Q: How does a small helical protein grip a broad surface where acidic side chains, which are costly to strip of water, lie among aromatic rings? That is the problem posed by protein phosphatase 1 regulatory subunit 7.

The target sequence is: MAAERGAGQQQSQEMMEVDRRVESEESGDEEGKKHGGGGIVANLSEQSLKDGVDRGAEDPEEEHELAVDMETINLDRDAEDVDLTHYRIGKIEGLEVLKKVKSLCLRQNLIKCIENLEELQSLRELDLYDNQIKKIENLEALTELEVLDISFNMLRNIEGIDKLTQLKKLFLVNNKINKIENISNLHQLQMLELGSNRIRAIENIDTLTNLESLFLGKNKITKLQNLDALTNLTVLSVQSNRLAKIEGLQSLVNLRELYLSNNGIEVIEGLENNNKLTMLDIASNRIKKIENISHLTELQEFWMNDNLLESWSDLDELKGARSLETVYLERNPLQKDPQYRRKVMLALPSVRQIDATYVRF

The starting minibinder, 78 residues long, is: MKVRELFEELEEEILSGTNIKEAFKEFLKRNHSANVDHIDILRTEVRRAVALGVSLEQMVEWLRDRLKKVLEEEEEEE

In silico complex, binder last:
Amino acid sequence: MAAERGAGQQQSQEMMEVDRRVESEESGDEEGKKHGGGGIVANLSEQSLKDGVDRGAEDPEEEHELAVDMETINLDRDAEDVDLTHYRIGKIEGLEVLKKVKSLCLRQNLIKCIENLEELQSLRELDLYDNQIKKIENLEALTELEVLDISFNMLRNIEGIDKLTQLKKLFLVNNKINKIENISNLHQLQMLELGSNRIRAIENIDTLTNLESLFLGKNKITKLQNLDALTNLTVLSVQSNRLAKIEGLQSLVNLRELYLSNNGIEVIEGLENNNKLTMLDIASNRIKKIENISHLTELQEFWMNDNLLESWSDLDELKGARSLETVYLERNPLQKDPQYRRKVMLALPSVRQIDATYVRF
Amino acid sequence: MKVRELFEELEEEILSGTNIKEAFKEFLKRNHSANVDHIDILRTEVRRAVALGVSLEQMVEWLRDRLKKVLEEEEEEE
């Protein structure tokens, strides 16, 4: 069943026999997708009349780039949840009839411009994931918005969202963003996803004091800084960046998960106040010693593969973590010992998994 | 591990379980040291699905869609 966009779309999609499933089995709030459209002849926009509404059955390898106008899609005016995933939409238009919509999903279409959404003032969730959008604009009227996802687009700037003060979750993953900016008014933000961008500095987030999760992986960040106000953070991810030092984490007393893999870190330090850590990932760095973490007694996961660890006595630092379940120590010099797994098991008797392999009793 | 196999392993873990978050936790324990770019993509997809309460079946569809795009992008980069 294709995602239905209101009652009108459901009827149209059934007539076209679109084979798109709609699934919701957990307690989650999700809607399926339904392919549909009224006649394609009378209401097509200036875009090509050859732009079909059928995406998966088209012949040439270029037809998945062909866009369809929203005017060919029947919409249920009373729908609160509208899912238009995979409709090959090129231009947002004709959605103003959705006066009751609270969740609008436009993911995986061909949208280039955000427009014609200002009438949807009851909207709480907007999903524009995986389109061709280059600029955040024309969202100012959506002041009730709580969730915004524009991941996998072509954004270069964070802009046009500073009035969306009800936002709790913002996803801007895999864009071309080079600066964190224009979000200081988003005081309700609990989750910020900025991974896979071109960000060079952590900045302009000190007002986001309700933030619980911050994801900055795959950027160009060189320094952990400007985190002091984020005392509610429980998850911080800065993997695959250009960090040389673990620092700036002293105020993050509620941090439970820290991901710093694939950086240039040489010393384990700067974790003196992070006593609640259950997950520490420092894999793929340049670290030679396990030190300065004996106080992390709640640690369950310690990932230190692909480092320069040589000394077996360093494992003594982990003995205070009596809940330690998983360690990754592979691809360190100490793995060259033919008794590697046995020595890890003897040193850390609570561990149930060494590298990708469970411990056998 | 090839990107397709990695995605399919996660899909199997999700379909065999009742909770996306727990399924990903177990998957990650076994695969965290695989290709970092692919693991980061999967991390992102799972985090969004969990945050939004997506069904197991919807998550599988999202993974299949993402895999298709990853494979297309890798062909274009080569």

A: Charges need partners, and rings need something to rest against. All the structures and outcomes here are computed predictions, not experimental measurements. Each mutant is compared with the baseline, meaning the best design so far.

Q: The binder's Thr44, in helix 3, rests against the target's Val173. True or false: serine in place of Thr44 is predicted to outperform the baseline in binding.

A: True, and this mutant becomes the baseline. Ser44 still touches Val173, and the binder shifts. Losing a methyl group may let the helix settle more comfortably, though the contacts show no clear cause.

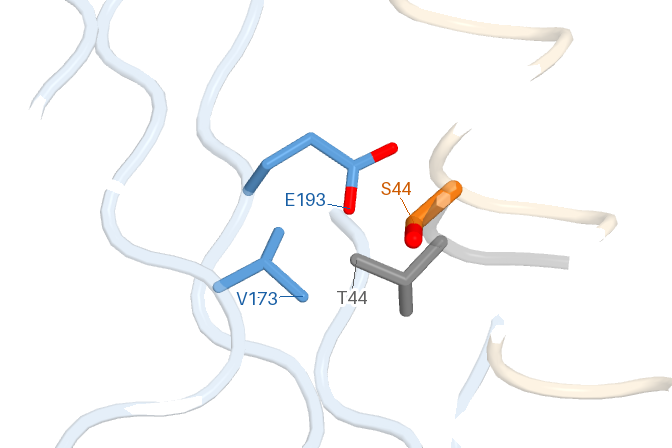
Serine in place of Thr44, with the old side chain gray, the new one orange, and target residues Val173 and Glu193 blue. In every panel, a dashed line is a polar contact in that particular model; some don't hold up in repeat predictions, and the text doesn't count them.

Q: Asp40, on the same helix, hydrogen-bonds to the target's Gln239 and Ser240. Is predicted binding worse or better with glutamine in its place?

A: Neither, so aspartate stays. Gln40 keeps the bond to Gln239 and leans on the target's Lys218, but loses Ser240, while the binder's Ala51 stops packing against the target's Lys169. Gains and losses may cancel.

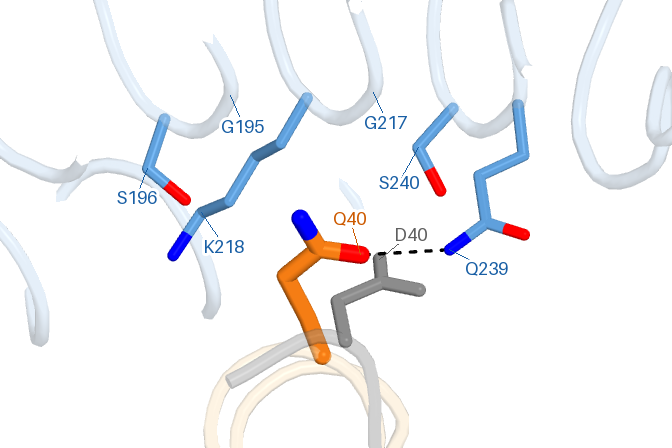
Glutamine in place of Asp40, near target residues Lys218, Gln239 and Ser240.

Q: Further along helix 3, Arg47 forms a salt bridge with the target's Glu193 and touches its Phe215, while Leu52 meets the target's Val147. Would asparagine in place of Arg47, together with phenylalanine in place of Leu52, be worth keeping?

A: Yes, predicted binding improves, and both join Ser44 in the baseline. Asn47 hydrogen-bonds to Glu193 and lies against the target's Phe171 and Met191. Phe52 spreads across the target's Glu125, Leu126, Asp127, Val147 and Asp149. As the binder shifts, its Leu28 and Ile41 gain contact with the target's Trp303 and Phe152 respectively, while Ser44 eases away from Val173. The broad ring plausibly covers the strands better, but neither replacement can be credited alone.

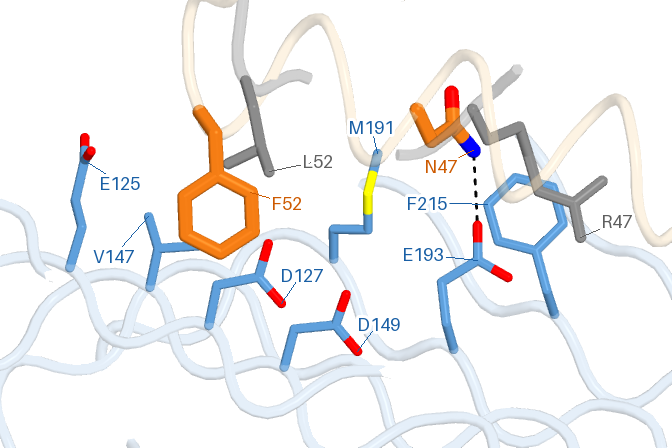
Asparagine in place of Arg47 and phenylalanine in place of Leu52, with target residues including Val147, Asp149, Met191 and Glu193.

Q: The binder's Arg30, in helix 2, only grazes the target's Tyr328, Gln353, Ala356 and Tyr358. What is your best estimate: does leucine there strengthen, weaken or preserve binding?

A: Preserves it, by this estimate, and the baseline stands. Leu30 settles against Tyr358, a contact that seems to add little.

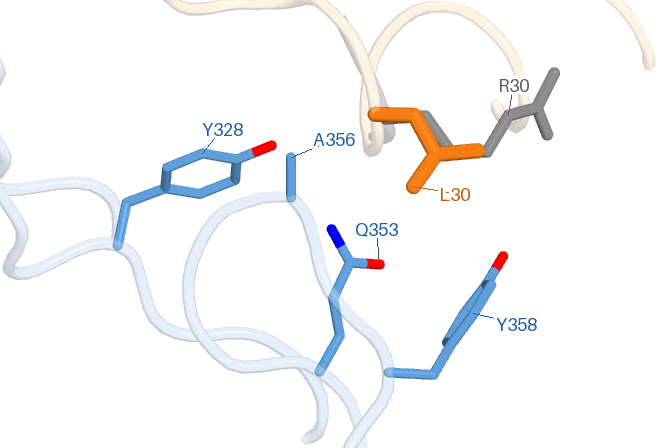
Leucine in place of Arg30, with target residues Tyr328, Gln353, Ala356 and Tyr358.

Q: Next door, the binder's Lys29 forms salt bridges with the target's Glu301 and Glu325, plus backbone hydrogen bonds to its Tyr328 and Gln353. True or false: leucine in place of Lys29 is expected to beat the baseline.

A: False. Predicted binding is far worse, so lysine stays. Leu29 touches the target's Trp303 and Tyr328 and keeps the backbone bond to Tyr328, but the salt bridges vanish. The binder's Lys25 picks up Glu301, while its Arg43 loses the target's Glu193 and Phe215. Nonpolar contact apparently cannot substitute for a well-placed positive charge.

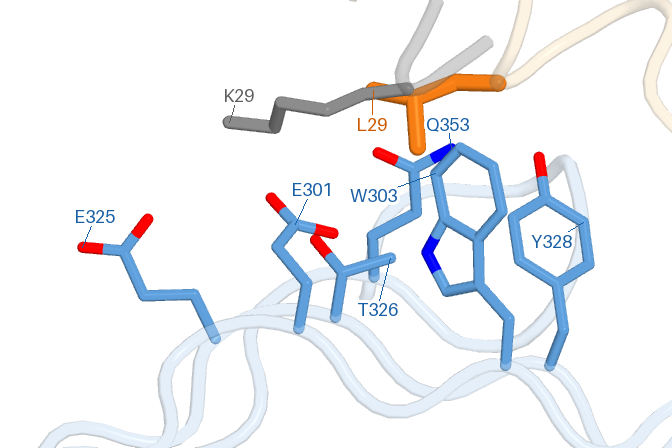
Leucine in place of Lys29, near target residues Glu301, Trp303, Glu325 and Tyr328.

Q: In the present baseline, the binder's Asp40 touches and hydrogen-bonds to the target's Gln239. Is binding worse or better with glutamine in its place in this setting?

A: It is again predicted to be about unchanged, and aspartate remains. Gln40 now meets the target's Gly217 and bonds to its Ser240. Either polar residue finds a partner, suggesting that the negative charge is dispensable.

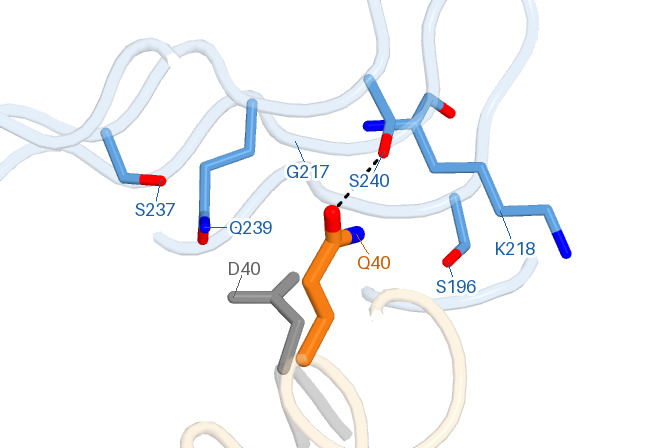
Glutamine in place of Asp40, near target residues Gly217, Gln239 and Ser240.

Q: The binder's Lys29 pairs with the target's glutamates, and its Asn47 contacts the target's Phe171, Met191 and Glu193. Would leucine in place of Lys29 plus methionine in place of Asn47 be worth adopting?

A: No, predicted binding declines sharply. Leu29 retains only the backbone bonds, and Met47 only the contact with Met191. The leucine is very damaging by itself, so it could explain the drop, leaving methionine's share unknown.

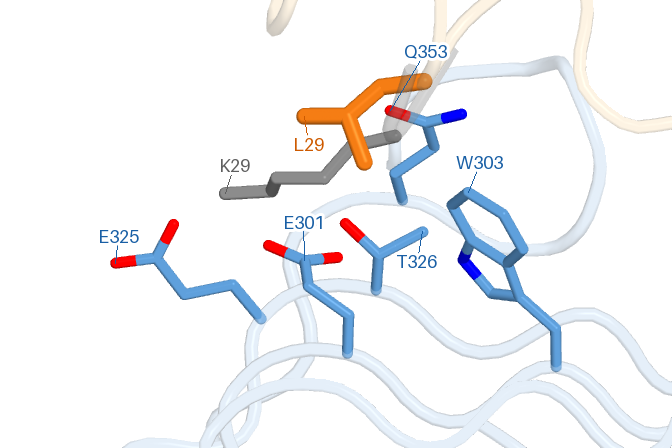
Leucine in place of Lys29, near target residues Glu301, Glu325 and Gln353.

Q: Lys2, in a loop at the binder's N-terminus, has no lasting contact with the target. Would you estimate that threonine there strengthens, weakens or preserves binding?

A: Preserves it, as modelled, so the baseline is unchanged. Thr2 finds no regular partner either, which probably explains the tie.

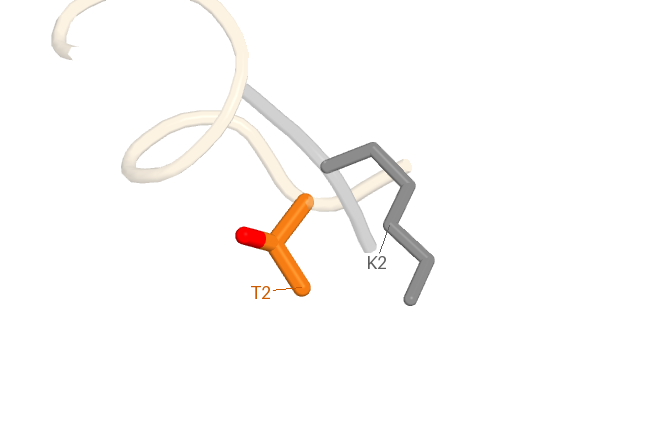
Threonine in place of Lys2, with no target residue close enough to draw.

Q: The binder's Ser44 now just brushes the target's Phe171, Val173 and Glu193. True or false: arginine in place of Ser44 is predicted to outperform the baseline.

A: False, it falls far short, and serine stays. Arg44 reaches the target's Val173 and Gly195 and hydrogen-bonds to its Ser196. However, the binder's Ile41 loses the target's Phe152, and its Arg43 loses the salt bridge to Glu193. Since serine also beats threonine, the likely lesson is that bulk here displaces the helix.

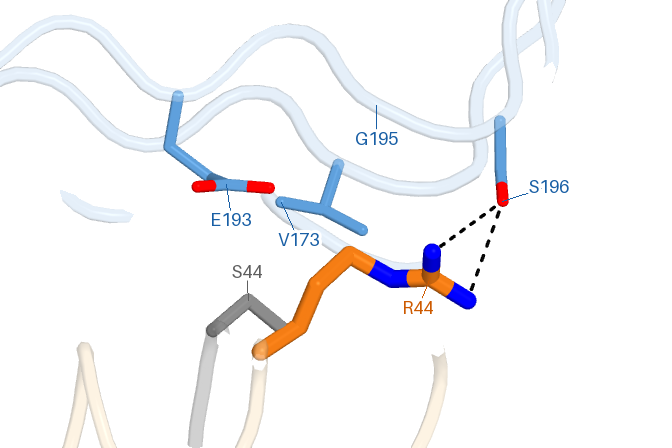
Arginine in place of Ser44, with target residues Val173, Glu193, Gly195 and Ser196.

Q: The binder's Phe52 covers the patch around the target's Val147. Arg66, in helix 4, hydrogen-bonds to the target's Tyr129, pairs with its Asp130 and touches its Phe152. Is binding worse or better with methionine in place of Phe52 and glutamine in place of Arg66?

A: Far worse, by prediction, and neither is kept. The binder sits in a different pose, with Met52 against the target's Val147 and Phe171 and Gln66 scarcely reaching Phe152. Losing the ring, the salt bridge or both could be responsible.

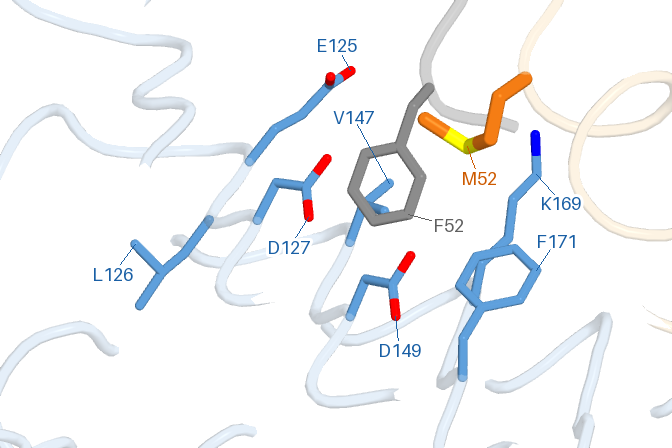
Methionine in place of Phe52, near target residues Asp127, Val147, Asp149 and Phe171.

Q: Also in helix 4, Gln58 hydrogen-bonds to the target's Asp83. Would arginine in place of Gln58 be worth keeping alongside glutamate in place of Arg66, the partner of the target's Asp130?

A: No, predicted binding declines, and the baseline holds. Arg58 makes a salt bridge with Asp83 and bonds to the target's Thr85. Glu66 still bonds to the target's Tyr129 but loses Asp130 and Phe152, and the binder's Glu45 lets go of Tyr129. Putting an acid near Asp130 is a plausible cause, although the two replacements are not separated.

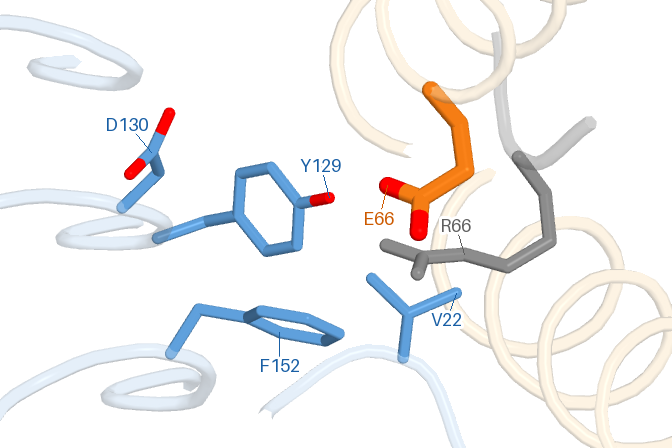
Glutamate in place of Arg66, near target residues Tyr129, Asp130 and Phe152.

Q: Ile41, in the binder's helix 3, lies against the target's Phe152. What is your estimate for leucine in its place?

A: Binding is expected to be preserved, and isoleucine stays. Leu41 meets the same ring, which seems to accept either branched shape.

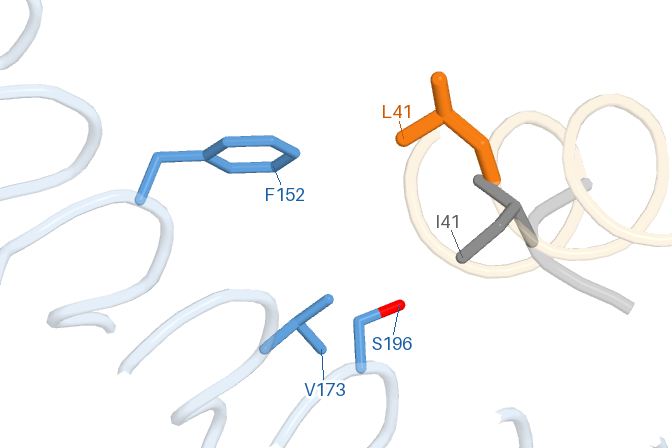
Leucine in place of Ile41, with target residues Phe152, Val173 and Ser196.

Q: Glu78, at the binder's C-terminus, makes no consistent target contact. True or false: glutamine in place of Glu78 is predicted to beat the baseline.

A: False, the two tie, and glutamate remains. Gln78 is similarly unengaged, so the charge there probably matters little.

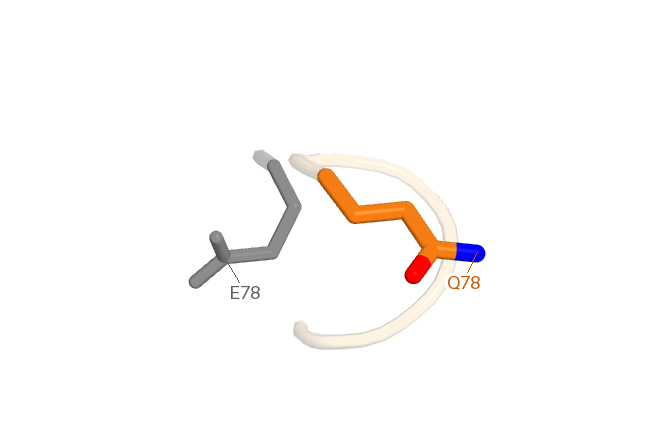
Glutamine in place of Glu78, with the old binder laid onto the new pose and no target residue close enough to draw.

Q: The binder's Lys69, in helix 4, forms a salt bridge with the target's Asp130. Is predicted binding worse or better with arginine in its place?

A: Neither, so lysine stays. Arg69 makes the same bridge, suggesting that either positive group serves.

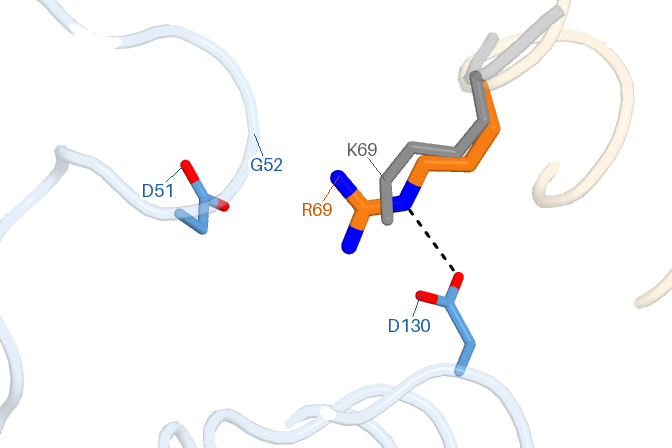
Arginine in place of Lys69, with target residues Asp51, Gly52 and Asp130.

Q: Which design comes out best overall?

A: The one carrying Ser44, Asn47 and Phe52. It is predicted to bind far better than the start, and its interface is modelled with confidence.

Its sequence is: MKVRELFEELEEEILSGTNIKEAFKEFLKRNHSANVDHIDILRSEVNRAVAFGVSLEQMVEWLRDRLKKVLEEEEEEE

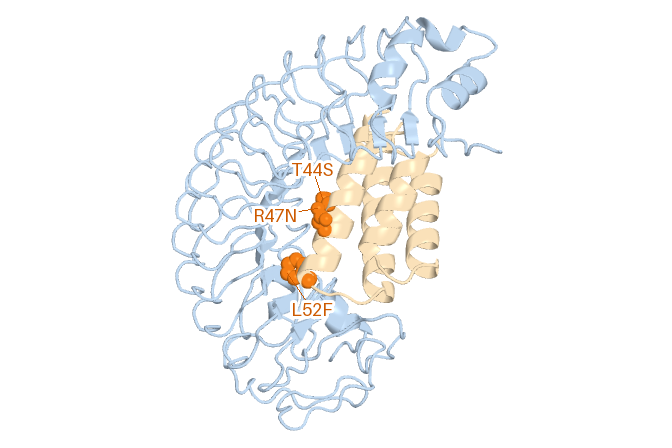
The whole final complex, with the target pale blue, the binder pale orange, and side chains that differ from the start as orange spheres.

Q: So what does this target want from a binder?

A: The predictions favor positive charges facing its acids, most clearly the binder's Lys29 at the target's Glu301 and Glu325, and probably Arg66 at Asp130 and Arg43 at Glu193. Along helix 3 they favor a small serine at 44 and, as a pair, a polar asparagine at 47 and an aromatic phenylalanine at 52. The binder's Leu28, His32 and Ile41 rest on target rings. Similar side chains are tolerated at binder positions 40, 41 and 69, and the replacements at 2, 30 and 78 make little difference. The predictions disfavor leucine at 29, arginine at 44, and the combinations that remove Arg66. New local contacts seem a poor trade when they cost the salt bridges already in place.